Shaping a minibinder against a bacterial nuclease

The starting design is an 85-residue minibinder with three helices. It sits against a putative bacterial pre-16S rRNA nuclease, using its first and third helices and the loop that follows the first. Structure-based predictions supply every pose and binding effect described here, and none has been measured.

The target sequence, possibly one domain of the protein: MYRLKEERTLAIDFGSKRIGIAITDPLNMFAYPLTTLSNDSTFIEKFKKILTEYSVVRIIVGMPYKESGEESVTGKVVLEFVENLKKQVTLEIILADERYSSEIAKQRIIESVPSKKKRRDKSLLDKNAAAVILEDYLRSNCS

The starting binder: SEEFERLKAELFELYRRIFLERDPFQVYPGFDEELEELLERAERLYRLGRESGEDVSRLRKLIRGLRKILRRVRREMEEERRRRQ

Predicted starting complex, target first:
């Protein structure tokens, strides 16, 4: 079996209990929700396996700001998460401002999720949020 | 045009089916043929879009990526065949 080794970009929607993960397709043309991991001591080992399995070279982390542009209390927790993550991985980590999420990206992600239960499943919501973050990143860097 | 956008959406849905249902991707028998068909469809739509003044930038990226992957897959399949002989 031969695995495609195309470099991927991954996005994180950080939460106190769960961490949503999305990844780009092999050609980095769009984002899709991948999984949701528990925010506990098992996270880093599982996360590193994903980084290797999907040949990830860049990590996007959503940064929640207040609508006024001020850093939120939740944002400070996200920054602590990012600082700790930097001690565990050497990949580029980029903070993405969630205030400017695209409605087009949200619609594309919602349409891509199967199941009548998709909007109420907290695990599904977390990885969908990560996918929106990543889709917006791709749109900003598309030329 | 609405028709061009519809055809483009259908093409990318086929791409998603081929690549994402088996992600992290593993090459399988016939994958090169599926890639070749997808590439031919992308190339036809690209030409139509150029002729009608549509934005073909995403199609161009898709075509470049598919060509690269197809060449790599064919090389790996040929190398595996030679090792068995």

On the first helix, binder Phe12, Tyr15, Arg16 and Phe19 lie along the target's loop from Asp25 to Phe30, with Tyr15 hydrogen bonding to the target's Asp25 and the backbone of its Leu27. The binder's loop reaches target Arg8, Tyr32 and Tyr54 and pairs backbones with target Tyr2. The third helix covers target Leu27 and Met29 and forms salt bridges with target Glu6. Each trial alters the running best, which begins as this design.

Trial 1. What does D23E do in the binder's loop? Result: predicted affinity falls. Asp23 has a salt bridge with target Arg8 and a hydrogen bond to target Tyr32. Glutamate loses both and bonds to target Tyr54 instead. The charge is the same, so the extra carbon probably carries it past its partners.

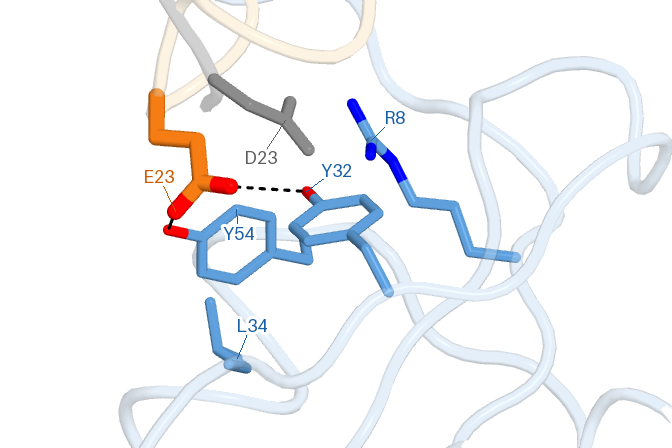
D23E near target Arg8, Tyr32 and Tyr54, with the old side chain gray, the new one orange and target residues blue. Throughout, dashed lines are the polar contacts of just the one model drawn; the description keeps to bonds found in a majority of the models.

Trial 2. How do R58Q, R72W and E76R fare on the third helix? Result: predicted binding is greatly reduced. No reliable pose emerges. Binder Arg58 only grazes the target, but Arg72 pairs with target Glu6 and Glu76 rests on target Tyr2. Tryptophan cannot keep that salt bridge, which may contribute, though the three changes cannot be separated.

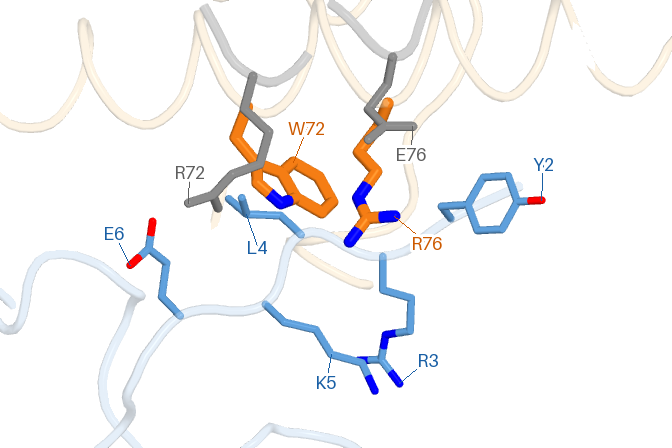
R72W and E76R beside the target stretch from Tyr2 to Glu6.

Trial 3. What about P24Q and V27T, both in the loop? Result: predicted binding is essentially unchanged, and the running best stays. Gln24 gives up proline's packing on target Glu53 and Tyr54, and binder Asp23 loses its salt bridge. Thr27, shaped much like valine, keeps the backbone pairing with target Tyr2 and adds a hydrogen bond to that residue's backbone. Gains and losses may cancel.

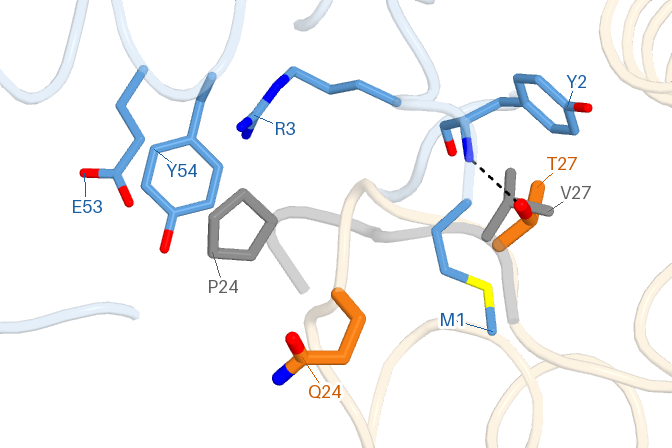
P24Q and V27T with target Tyr2, Arg3, Glu53 and Tyr54.

Trial 4. What happens with F12L on the first helix and M77L on the third? Result: the design is predicted to bind far worse. It has no dependable pose. Binder Phe12 packs on target Met29, while Met77 has no steady contact at this stage. Losing the broad ring is a plausible cause, but neither change is tested alone.

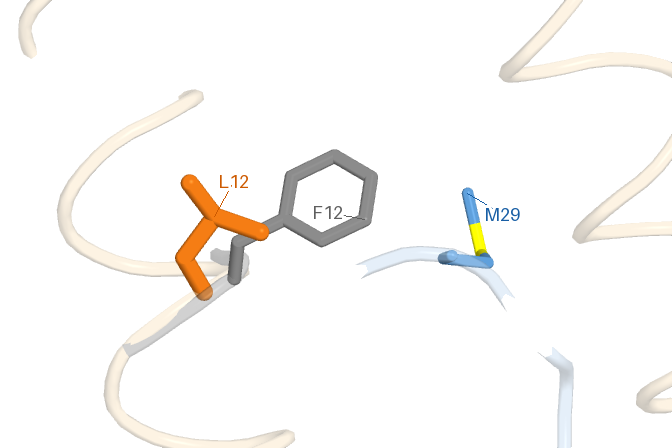
F12L by target Met29, with the variant laid onto the earlier design's pose.

Trial 5. How do R58Y and K68R compare on the third helix? Result: predicted affinity holds about level, and neither is kept. Arg68 preserves lysine's salt bridge with target Glu6, as expected of another long, positive side chain. Tyr58 just brushes target Met29, as arginine does.

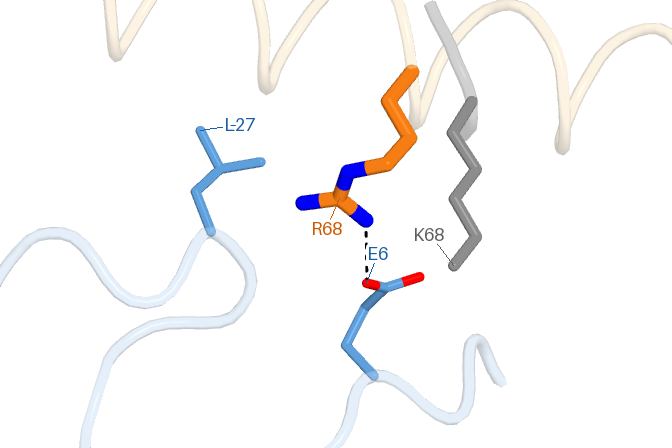
K68R with target Glu6 and Leu27.

Trial 6. What do F19L, L20I and D23F do where the first helix meets the loop? Result: predicted binding is reduced. The pose shifts, and binder Leu19 makes only glancing contact where phenylalanine packs on target Leu4 and Pro26. Ile20 keeps leucine's partners. Phe23 leans on target Glu53 and Tyr54 but cannot reproduce aspartate's polar bonds. Either loss could matter.

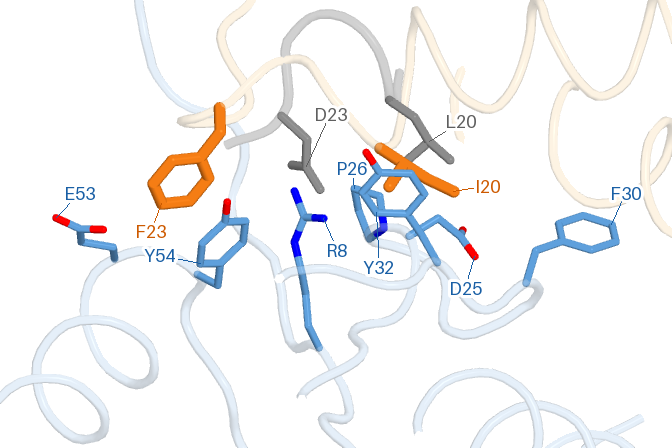
D23F and L20I among target Arg8, Asp25, Tyr32, Glu53 and Tyr54.

Trial 7. What comes of P24L in the loop and L38V on the second helix? Result: predicted affinity rises, and both changes enter the running best. Binder Leu24 leaves proline's place by target Glu53 and Tyr54 to pack on target Arg3 and make a backbone hydrogen bond to it. Removing proline frees the backbone, though glutamine does that too and brings no gain in trial 3, so leucine's nonpolar bulk may count. Binder position 38 has no steady target contact, but an indirect effect remains possible.

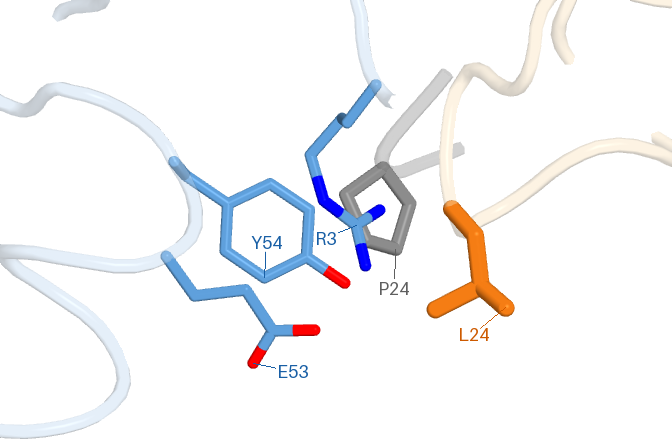
P24L with target Arg3, Glu53 and Tyr54.

Trial 8. How does the binder take L24F and P29K in the loop, plus L62K on the third helix? Result: predicted affinity falls sharply. Phe24 trades its contacts with target Arg3 for packing on target Tyr32, and Lys29 makes no steady contact. Lys62 still touches target Met29 and bonds to the backbone of target Leu27, but it brings a charge to a greasy patch. That is one possible cost among several.

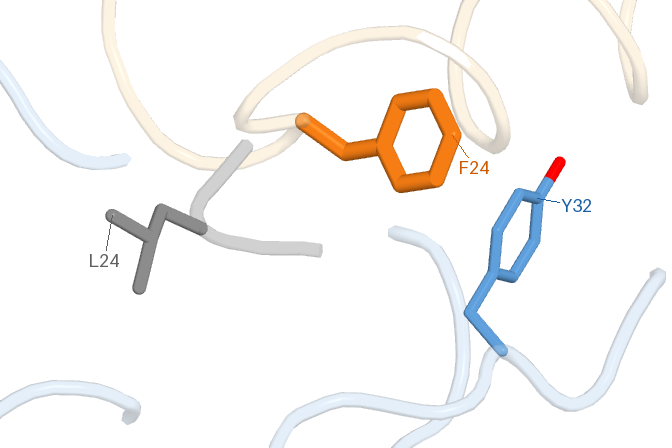
L24F by target Tyr32, with the old binder laid onto the new pose.

Trial 9. What does Y15F do on the first helix? Result: predicted binding is drastically reduced. The variant finds no convincing pose. Phenylalanine keeps the ring that packs on target Leu27 and Phe30, lacking only the hydroxyl. This single change strongly suggests that binder Tyr15's hydrogen bonding, notably to target Asp25, anchors the interface.

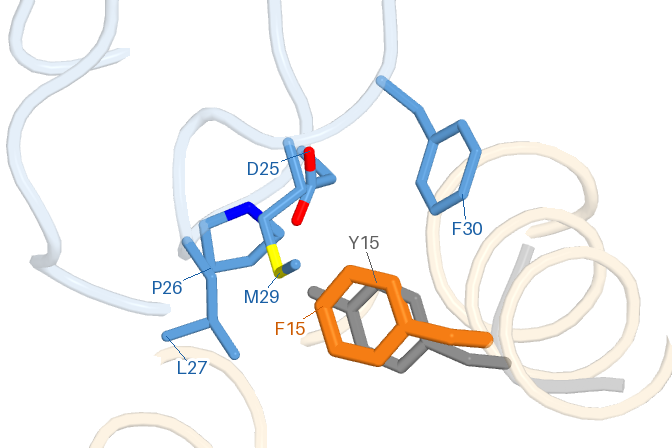
Y15F near target Asp25, Leu27 and Phe30, with the variant laid onto the earlier design's pose.

Trial 10. What about R58Y by itself? Result: this variant is predicted to bind worse. In the running best, binder Arg58 now packs on target Met29. Tyrosine hardly reaches it, and binder Lys61 loses its contact there too. The same change may cost less in trial 5 because arginine then has little contact to lose, or because K68R offsets it.

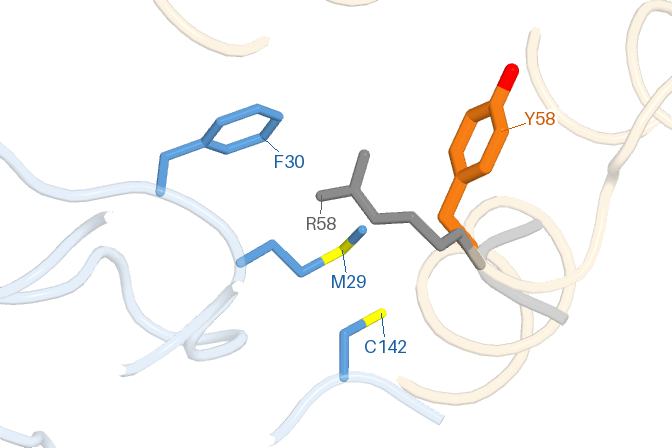
R58Y near target Met29, Phe30 and Cys142.

Trial 11. How does L62F fare on the third helix? Result: predicted binding is improved, and Phe62 is carried forward. Leucine touches target Met29, whereas the ring spans both Met29 and Leu27 of the target. Binder Tyr15 also gains contact with that methionine as Arg58 and Lys61 lose theirs. A larger nonpolar face appears to cover this patch better.

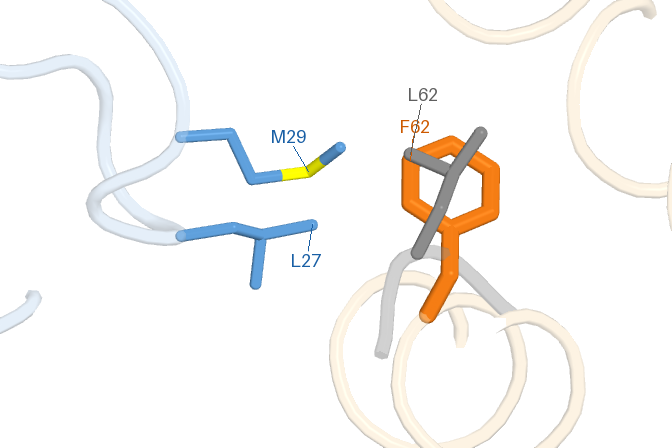
L62F with target Leu27 and Met29.

Trial 12. What follows from F25V in the loop with V73I and E80T on the third helix? Result: the design is predicted to bind better and becomes the running best. Binder Phe25 has by now settled among target Arg8, Ile23, Pro26 and Tyr54. The smaller valine keeps its backbone bond to target Leu4 and packs on target Arg3, Glu53 and Tyr54, while binder Leu24 gains target Ile23. Ile73 and Thr80 replace faint contacts with packing on target Leu4 and Tyr2, respectively. The credit belongs to the set.

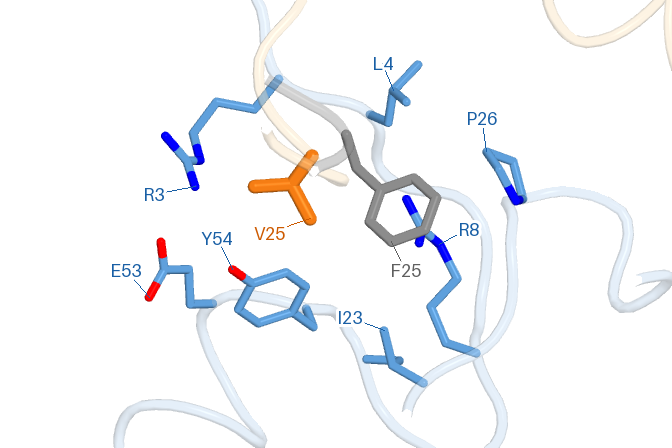
F25V among target Arg3, Leu4, Arg8, Ile23, Glu53 and Tyr54.

Trial 13. What does T80R do near the end of the third helix? Result: predicted affinity falls. Arginine lies against target Met1 instead of Tyr2, and binder Val27 loses target Arg3. Compact threonine seems to fit the tyrosine better than either long, charged residue seen here, glutamate or arginine.

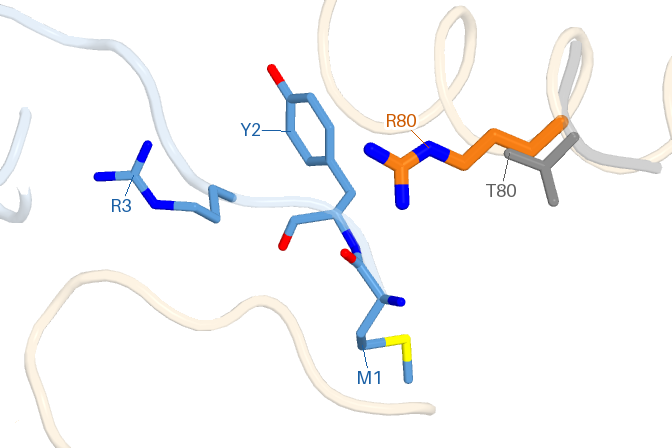
T80R with target Met1, Tyr2 and Arg3.

Trial 14. How about R16I on the first helix and I73V on the third? Result: predicted binding is reduced. Ile16 still packs on target Phe30 and Tyr32 but loses the backbone hydrogen bond to the latter, and binder Phe12 and Tyr15 slip off target Met29. Val73, one carbon shorter than isoleucine, scarcely reaches target Leu4. Both helices may be less well seated.

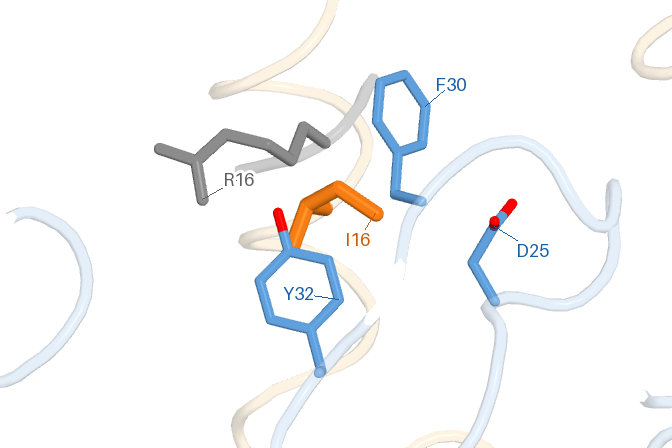
R16I with target Asp25, Phe30 and Tyr32.

Trial 15. What happens with L66Y and E76K on the third helix? Result: predicted affinity falls steeply. No credible pose remains. Tyrosine may crowd target Leu27, where binder Leu66 packs. Lysine reverses the charge of binder Glu76, which now forms a salt bridge with target Lys5. Either could be responsible.

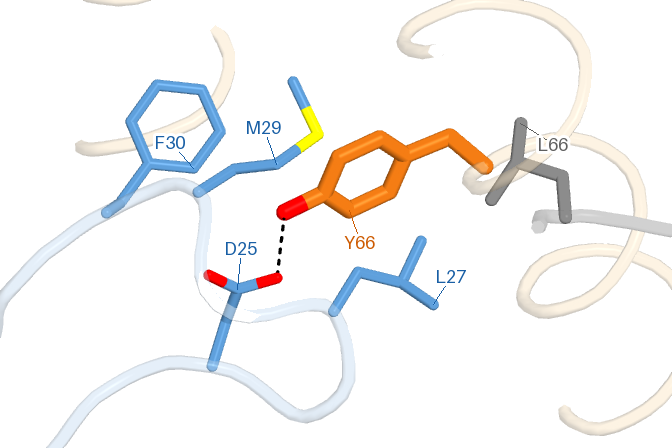
L66Y near target Asp25, Leu27, Met29 and Phe30.

Trial 16. What do L24T in the loop and R72P on the third helix bring? Result: the variant is predicted to bind worse. Binder Leu24 now packs on target Ile23, Tyr32 and Tyr54, with a backbone bond to target Arg8, and the smaller threonine keeps none of this. Pro72 touches target Tyr2 but forfeits the salt bridge with target Glu6 and may distort the helix. Binder Glu76 loses its salt bridge too.

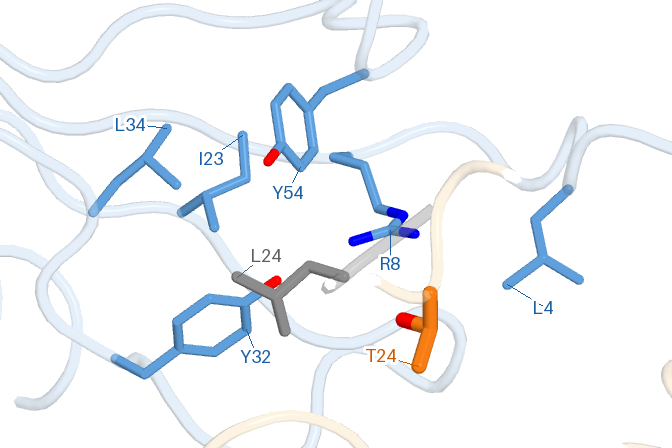
L24T among target Arg8, Ile23, Tyr32 and Tyr54.

Trial 17. How do V25E in the loop and F31L on the second helix fare? Result: predicted binding is greatly reduced. Binder Glu25 keeps the backbone bond and gains a salt bridge with target Arg8, but its charge also sits against target Glu53. Leu31 loses phenylalanine's packing on target Leu4, and several first-helix contacts vanish. The new ion pair apparently cannot offset the costs.

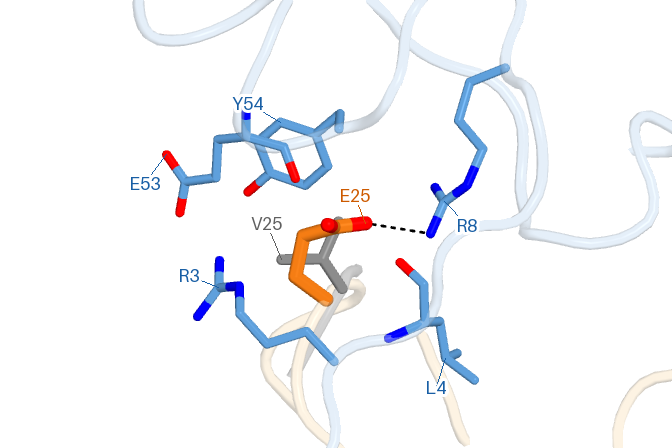
V25E with target Leu4, Arg8, Glu53 and Tyr54.

Trial 18. What comes of F12W on the first helix, Q26I in the loop and L66F on the third helix? Result: the design is predicted to bind much worse. Binder Trp12 and Phe66 keep their predecessors' partners, and Ile26 picks up target Met1. Binder Tyr15, Arg16 and Phe19 each lose an interaction, perhaps displaced by the bigger rings, but the contacts do not explain so large a drop.

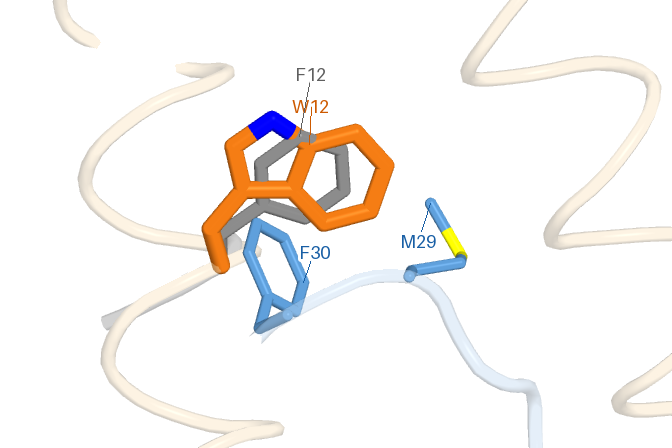
F12W by target Met29 and Phe30, with the old binder laid onto the new pose.

Trial 19. What about R16Q on the first helix and I73L on the third? Result: predicted affinity falls. Gln16 keeps the backbone bond to target Tyr32 but no longer packs on it. Leu73, branched differently from isoleucine, moves from target Leu4 to Tyr2. Binder Tyr15 also loses its bond to the backbone of target Leu27. Small differences in shape seem to spread, though neither change is isolated.

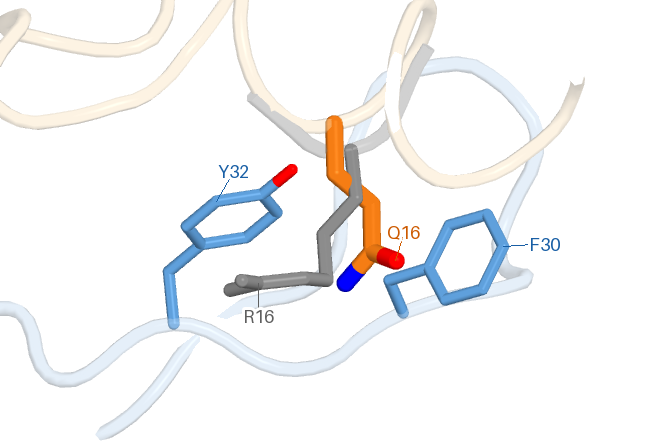
R16Q with target Phe30 and Tyr32.

The best design overall comes from trial 12. It carries P24L, F25V, L38V, L62F, V73I and E80T, has a confidently modelled interface, and is predicted to bind far better than the start.

The final sequence: SEEFERLKAELFELYRRIFLERDLVQVYPGFDEELEEVLERAERLYRLGRESGEDVSRLRKFIRGLRKILRRIRREMEETRRRRQ

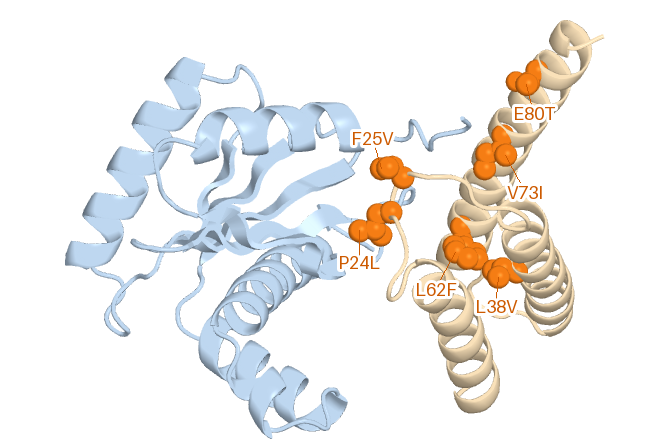
The final complex, with the target pale blue, the binder pale orange and side chains that differ from the start as orange spheres.

The predictions favor a binder that grips the target's Asp25 to Phe30 loop with one polar anchor and close nonpolar packing. The clearest preferences are binder Tyr15, with its hydroxyl, and Phe62 over target Leu27 and Met29. Around them, combined changes support keeping binder Phe12, Phe19, Leu66 and the long side chain of Arg16.

In the binder's loop, they favor Leu24 against target Ile23, Tyr32 and Tyr54, with small residues such as Val25 and Val27 pairing backbones with target Leu4 and Tyr2. Binder Phe31 and Ile73 cover target Leu4, and a compact Thr80 suits target Tyr2. Binder Arg72 and Glu76 supply the opposite charges for target Glu6 and Lys5. Binder Asp23 is preferred to glutamate in the starting design, although it ends up near the like charge of target Glu53.

The predictions argue against removing the hydroxyl at binder position 15, or placing tyrosine at 58 or arginine at 80. Less certainly, since these come in combinations, they disfavor rings at 66, tryptophan at 12, charges at 25 or 62, and breaking the salt bridges at 72 and 76.